# A helical minibinder against elongation factor P

Our target is elongation factor P from Actinomycetota, a protein that helps ribosomes translate runs of proline. The sequence we use may cover only part of it.

Target sequence: MIEKRSMQFLYRDGADYVFMDDETYDQRNLAPAALGAAAQYLVEQATALILLFGEEVIGVELPAAVELVITETEPGVQGDRVSGARKPATLETGLVVQVPLFIESGERVKVDTRSGDYLSRA

The site is a surface of beta strands and neighbouring loops, where hydrophobic and aromatic side chains lie among polar and acidic ones. A minibinder of 67 residues lays two helices against it.

Starting design: SEEEAAEYIAQMEELQAEIEGFLRQRREVSANGDLSEEEKAALLDALSEKIKGKLDQIKGLKELLAQ

Computed backbone of the complex, before any changes:
Amino acid sequence: MIEKRSMQFLYRDGADYVFMDDETYDQRNLAPAALGAAAQYLVEQATALILLFGEEVIGVELPAAVELVITETEPGVQGDRVSGARKPATLETGLVVQVPLFIESGERVKVDTRSGDYLSRA
Amino acid sequence: SEEEAAEYIAQMEELQAEIEGFLRQRREVSANGDLSEEEKAALLDALSEKIKGKLDQIKGLKELLAQ
């Protein structure tokens, strides 16, 4: 049987991602391989669904959108109204997304966890 | 006993709250522009050790509940 458990990502211990189940307090260390691309959307205290087959973690499901902080991008262009113009921005997790030109470093944004696309300011 | 179980659960809730406080401190350290990367790493490691200690205490309480 496949079971889904809601667990909170606490912090990284070396290479491992440490999760704890909010209801049972069960703890799990997940290797980066178990998370795959999902790791690029995880920040500490975020909740994810851990997919289990017996004792084995077989996958992770994230919320459809998450909020992440931009750590680096080119200075913002105030009042830019050119439709569709975008620039790369690096998020706190290392993920790079295309954002509108008015976005600045330090801003919190919503990102689609399935496509990796910028959705909005948070 | 039921009283002991309730006490262990309350202790785990308190430990979880402490862990969340340390996680908040880790976020503040990561965002502190006045710290060097070496200073950030040292502070984050210290906070991680505190969290690990609290997690170990939670494991112990879960074992007591299972008896």
């Amino acid at each position: 049987m496949i079971e889904k458990r809601s667990m909170q990502f606490l912090y990284r211990d070396g290479a491992d991602y440490v999760f704890m189940d909010d209801e049972t307090y069960d703890q799990r260390n997940l290797a980066p391989a178990a998370l795959g691309a999902a790791a690029q959307y995880l920040v500490e205290q975020a909740t994810a669904l851990i997919l289990l087959f017996g004792e084995e973690v077989i996958g992770v499901e994230l919320p459809a959108a998450v909020e992440l902080v931009i750590t680096e991008t080119e200075p913002g262009v105030q009042g830019d109204r050119v439709s569709g113009a975008r620039k790369p921005a690096t998020l706190e997790t290392g993920l790079v997304v295309q954002v509108p030109l008015f976005i600045e470093s330090g801003e919190r944004v919503k990102v689609d966890t399935r496509s990796g696309d910028y959705l909005s300011r948070a | 006993s039921e009283e002991e179980a309730a006490e262990y659960i309350a202790q785990m809730e308190e430990l979880q709250a402490e862990i969340e406080g340390f996680l908040r401190q880790r976020r503040e350290v990561s965002a502190n522009g006045d710290l060097s990367e070496e200073e950030k790493a040292a502070l984050l490691d210290a906070l991680s050790e505190k969290i690990k200690g609290k997690l170990d205490q939670i494991k112990g309480l879960k074992e007591l509940l299972a008896q």

Every structure here, and every effect on binding, comes from a computational model and its assessment of the interface, with nothing measured in the laboratory.

At the outset, the binder's helix 1 places Met12 and Gln16 against target Tyr25, and Leu23 against target Leu10, Glu44 and Gln45, while its Arg26 pairs with that glutamate. On helix 2, Ser48 and Ile51 meet target Tyr11, Leu55 covers target Leu10 and Gln27, and Ile58 rests on target Met20 and Tyr25. Binder Lys52 and Lys62 form salt bridges to target Asp13 and Asp26, respectively.

Each variant makes one substitution in the current lead, the best design so far, and is compared with it.

## Helix 1 beside the target's Glu44 and Gln45

We begin on helix 1 of the binder, changing arginine 27 to alanine, and the result is a predicted gain. The arginine only grazes target Glu44, and the alanine has no lasting contact with the target. Alanine favors helices, so it may steady this segment, although the contacts themselves offer no explanation. This variant becomes the current lead.

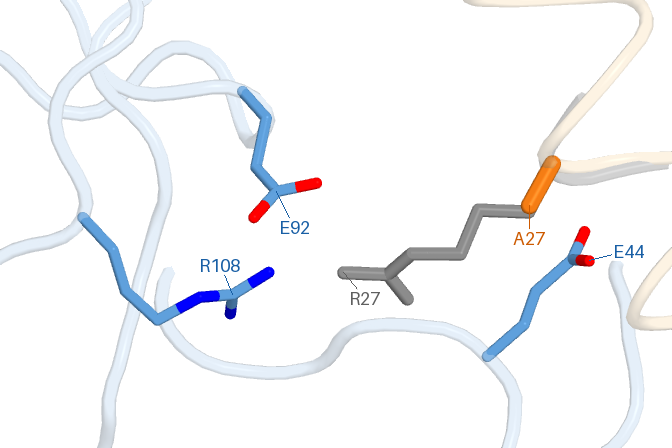
Binder arginine 27 to alanine, with the old side chain in gray, the new one in orange, and target Glu44, Glu92 and Arg108 in blue. The close-ups each come from a single predicted structure, whose polar contacts are dashed; only those that persist from model to model count as bonds in the text.

Changing binder glutamate 20 to proline is predicted to be deleterious. The glutamate lightly brushes target Gln8 and Gln45, while the proline holds neither, and the whole binder shifts. Its Met12 and Gln16 lose their contacts with the target's Met20 and Tyr25 patch, where binder Ile19 moves in. Proline cannot donate a backbone hydrogen bond, so a distorted helix is a likely cause. We keep the glutamate.

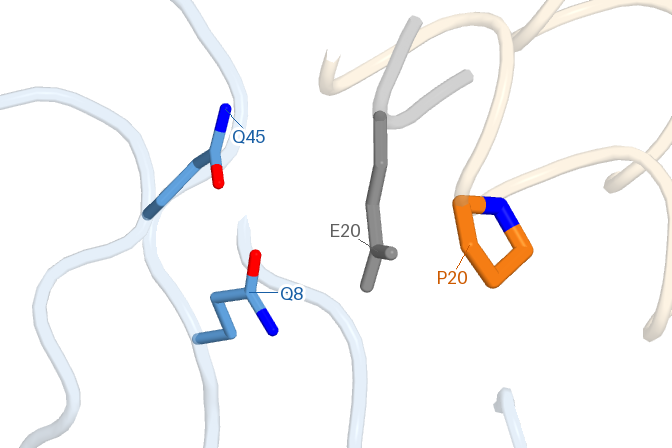
Binder glutamate 20 to proline, with target Gln8 and Gln45.

One turn along the helix, we change arginine 24 to asparagine, and the modelled interface improves. Both side chains make only glancing contact with target Gln45, but nearby, binder Glu20 gains a hydrogen bond to target Gln8. The benefit may therefore be indirect, with the shorter residue letting the helix settle differently. Asn24 joins Ala27 in the current lead.

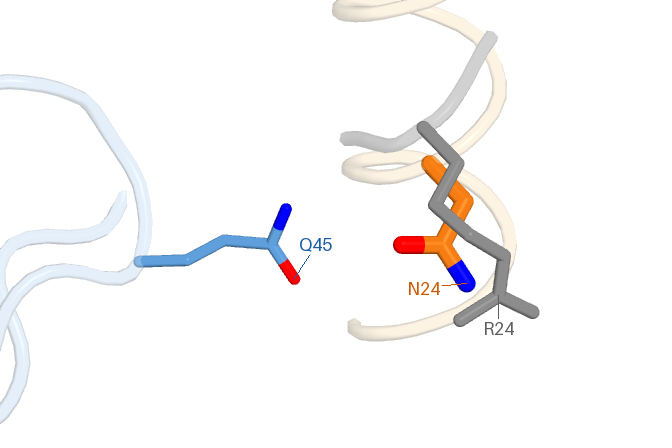
Binder arginine 24 to asparagine, beside target Gln45.

Now take binder arginine 26 to lysine, which ranks lower. The salt bridge to target Glu44 survives, and binder Leu55 even adds a contact with target Tyr11. So why the loss? Arginine's flat guanidinium group can engage both oxygens of a carboxylate, and lysine may match the charge without matching that geometry. Arg26 stays.

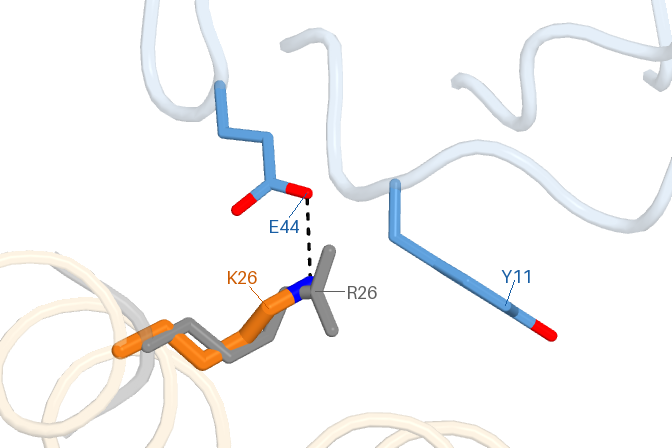
Binder arginine 26 to lysine, with target Tyr11 and Glu44.

## The patch around the target's Leu10 and Tyr11

Over on helix 2, changing serine 48 to asparagine gives a predicted loss. Either residue lies against target Tyr11. Farther away, however, binder Glu20 loses its hydrogen bond to target Gln8, and binder Ile58 leaves target Met20. Perhaps the larger side chain tilts the binder enough to loosen distant contacts. The lead keeps its serine.

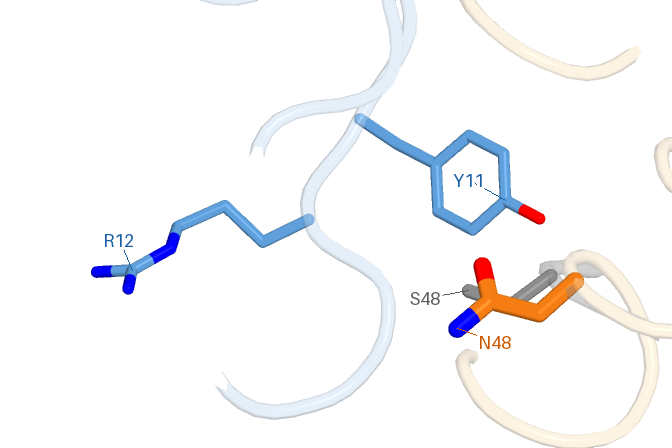
Binder serine 48 to asparagine, near target Tyr11 and Arg12.

With binder leucine 23 to valine, on helix 1, the modelled interface deteriorates. Valine still touches target Leu10 and Gln45, but the surroundings rearrange. Some new packing appears, while target Gln27 loses both a backbone hydrogen bond with binder Leu55 and its contact with binder Lys59. Valine is shorter and branches next to the backbone, which may change how the helices sit. We set it aside.

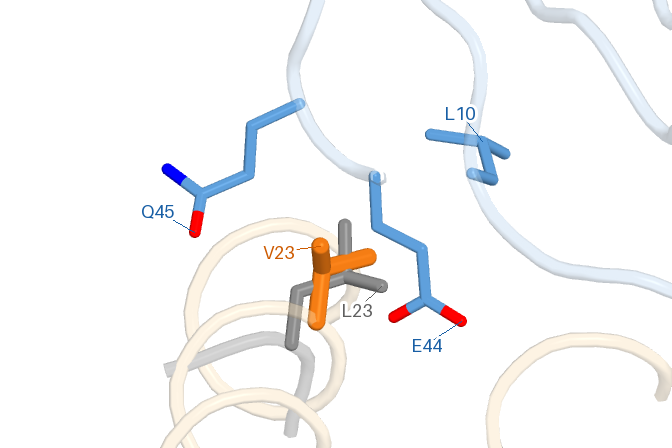
Binder leucine 23 to valine, with target Leu10, Glu44 and Gln45.

On helix 2, isoleucine 51 to phenylalanine brings a large predicted loss. Both residues contact target Tyr11, and you might expect two aromatic rings to suit each other. Yet binder Ser48 loses its contact with that tyrosine, and binder Lys52 gains one. The bulky ring plausibly upsets a close fit around Tyr11, and Ile51 remains.

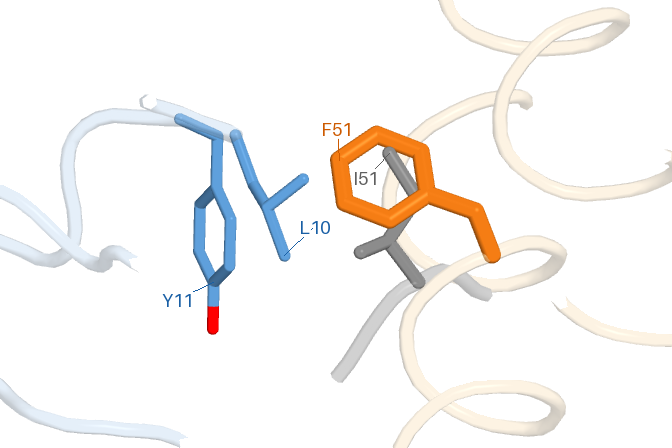
Binder isoleucine 51 to phenylalanine, with target Leu10 and Tyr11.

A turn farther on, leucine 55 to methionine is predicted to diminish binding sharply. Methionine preserves the leucine's contacts with target Leu10 and Gln27, including the backbone hydrogen bond, and also reaches target Val18. Those contacts do not account for the result. There may be a cost to ordering a more flexible side chain, and we retain the leucine.

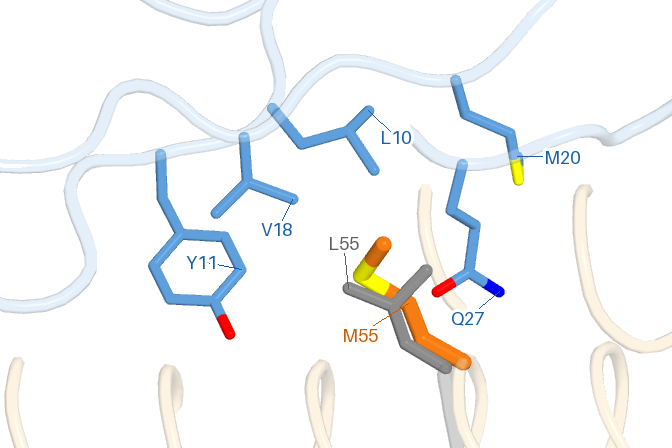
Binder leucine 55 to methionine, among target Leu10, Tyr11, Val18, Met20 and Gln27.

Back on helix 1, the variant changing leucine 23 to isoleucine ranks lower. It keeps target Leu10 and Gln45 and adds target Glu44, but the hydrogen bond from binder Glu20 to target Gln8 disappears. Isoleucine is as large as leucine, so lost volume cannot explain both this result and the valine one. Their shared branching beside the backbone is a better candidate. The lead is unchanged.

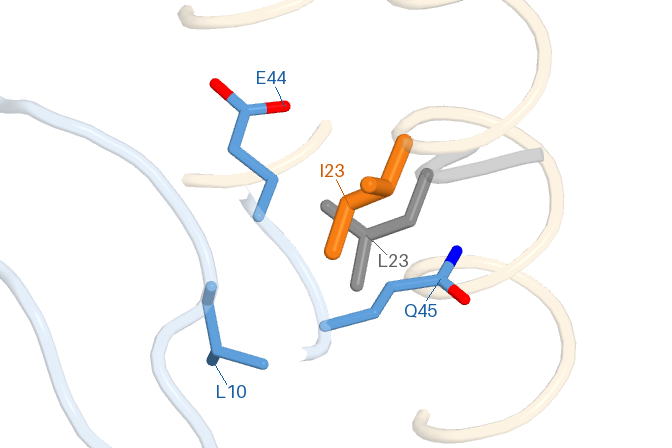
Binder leucine 23 to isoleucine, with target Leu10, Glu44 and Gln45.

## The polar rim

Changing binder asparagine 24 to aspartate is predicted to be neutral. Where asparagine only skims target Gln45, aspartate forms a hydrogen bond with it. A polar group gives up bonds to water when it takes a protein partner, so the exchange may roughly break even. We continue with Asn24.

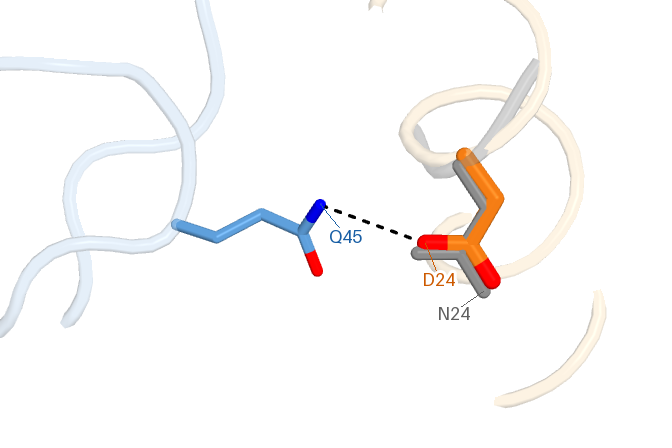
Binder asparagine 24 to aspartate, beside target Gln45.

On helix 2, lysine 52 to glutamine is predicted to boost binding. The lysine's salt bridge to target Asp13 gives way to hydrogen bonds with target Tyr11 and Gln27. Packing shifts too: binder Leu55 reaches target Met20, and binder Ile58 moves from that methionine to target Tyr25. Meanwhile, target Gln27 loses its backbone hydrogen bond with binder Leu55 and its contact with binder Lys59.

Glutamine's amide can both donate and accept hydrogen bonds, and linking two residues beside the hydrophobic patch may be worth more than an exposed charge pair. We carry Gln52 forward in the current lead.

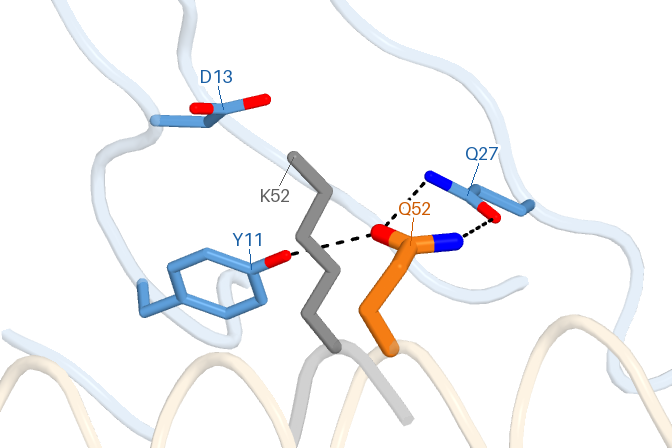
Binder lysine 52 to glutamine, with target Tyr11, Asp13 and Gln27.

## Across the site, from the target's Tyr25 to Tyr11

Binder isoleucine 58 to phenylalanine produces a predicted loss. Like the isoleucine, the ring sits against target Tyr25, but the tyrosine's other partners change: binder Met12 departs as binder Ile19 and Glu20 arrive. Binder Leu55 also loses target Leu10. Making room for the ring seems to disturb both helices, and the substitution is dropped.

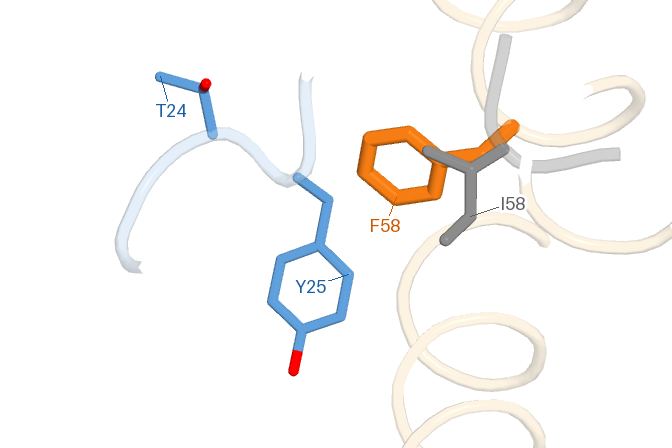
Binder isoleucine 58 to phenylalanine, with target Thr24 and Tyr25.

When we change binder leucine 55 to valine, the variant ranks far lower. In the current lead, this leucine spans target Leu10, Met20 and Gln27. With valine, the model cannot place the binder reliably, so we have no new contacts to read. Valine is probably too short for that span, although the methionine result suggests that length alone is insufficient. Leu55 stays.

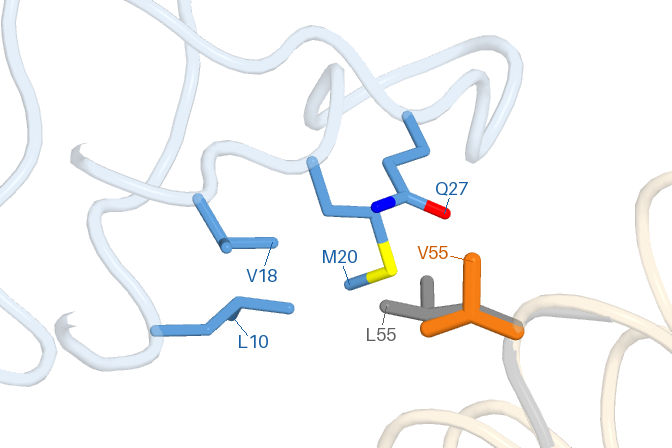
Binder leucine 55 to valine, laid onto the earlier design's pose, with target Leu10, Val18, Met20 and Gln27.

On helix 1, arginine 26 to asparagine is predicted to be strongly deleterious. The arginine pairs with target Glu44, whereas this variant yields no trustworthy arrangement of the complex. Asparagine lacks both charge and reach. Since lysine keeps the salt bridge and suffers less, we can infer that a long, positive side chain matters here. We keep Arg26.

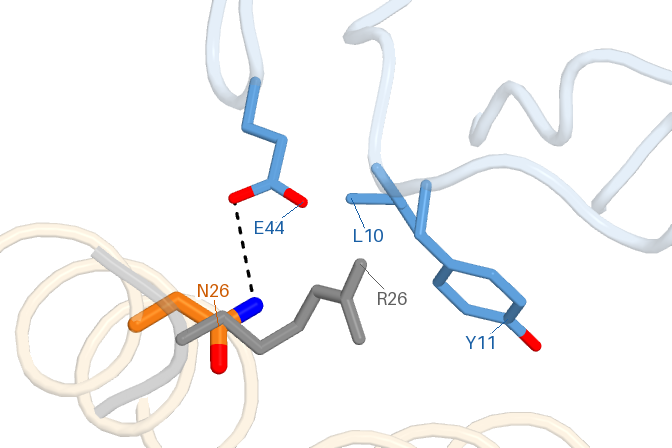
Binder arginine 26 to asparagine, with target Leu10, Tyr11 and Glu44.

For binder serine 48 to tyrosine, the predicted loss is large. Serine fits against target Tyr11, but with tyrosine the binder's position becomes uncertain. Crowding would fit both substitutions here, since asparagine costs something and the much larger tyrosine costs far more. The serine remains.

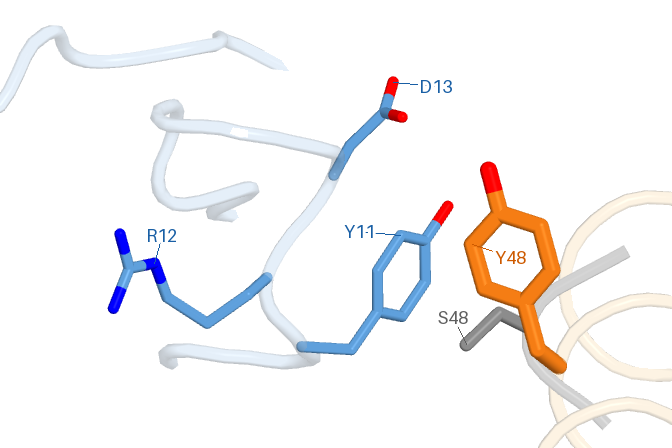
Binder serine 48 to tyrosine, near target Tyr11, Arg12 and Asp13.

Change binder isoleucine 58 to leucine, and the modelled interface deteriorates severely. Both isomers contact target Tyr25, but binder Lys62 loses its hydrogen bond to the backbone of target Thr24. That alone hardly explains so large an effect. Together with the phenylalanine result, it suggests that isoleucine's particular shape helps seat this end of helix 2. The lead retains Ile58.

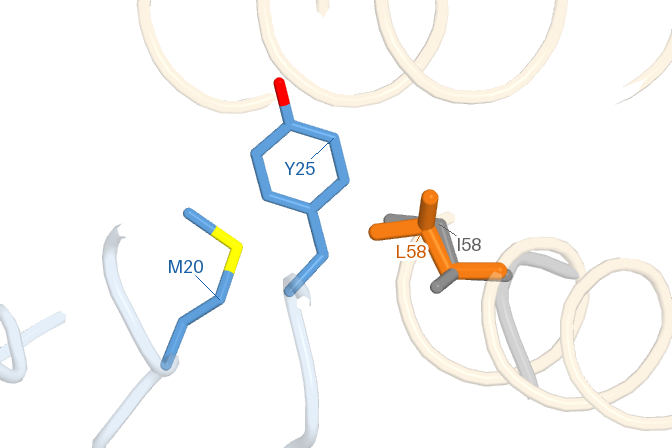
Binder isoleucine 58 to leucine, with target Met20 and Tyr25.

## The interface as a whole

The best design overall combines arginine 27 to alanine, arginine 24 to asparagine and lysine 52 to glutamine. It ranks far higher than the starting design, and its interface is predicted with confidence.

Final design: SEEEAAEYIAQMEELQAEIEGFLNQRAEVSANGDLSEEEKAALLDALSEKIQGKLDQIKGLKELLAQ

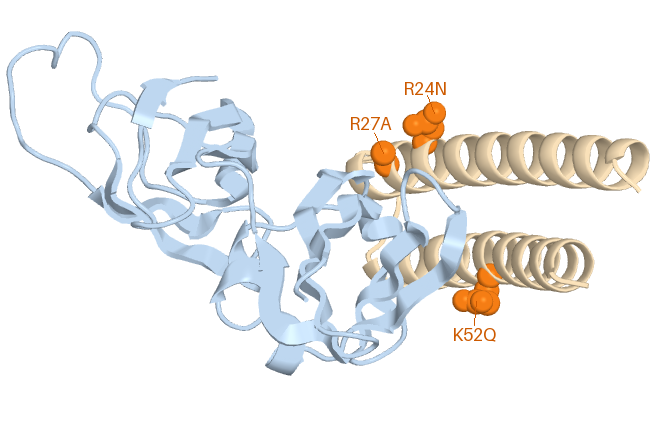
The final complex, with the target in pale blue, the binder in pale orange, and side chains that differ from the start as orange spheres.

So what does this target want from a binder? The predictions favor a centre of precisely shaped aliphatic side chains: binder Leu23 and Leu55 over target Leu10, binder Ile51 against target Tyr11, and binder Ile58 against target Tyr25. Binder Met12, Glu13, Gln16, Ile19 and Lys62 extend the interface, although no variant tests them.

Around that centre, they favor a small serine at binder position 48, arginine at 26 to pair with target Glu44, and glutamine at 52 to link target Tyr11 and Gln27. At the peripheral binder positions, shorter residues outrank arginine: alanine at 27, and asparagine or aspartate at 24.

The changes to avoid, on these predictions, are proline at binder position 20, extra bulk at 48, aromatic rings at 51 or 58, and a shorter or uncharged residue at 26. Even conservative hydrophobic exchanges call for caution, because every one tried at 23, 55 and 58 is predicted to weaken binding.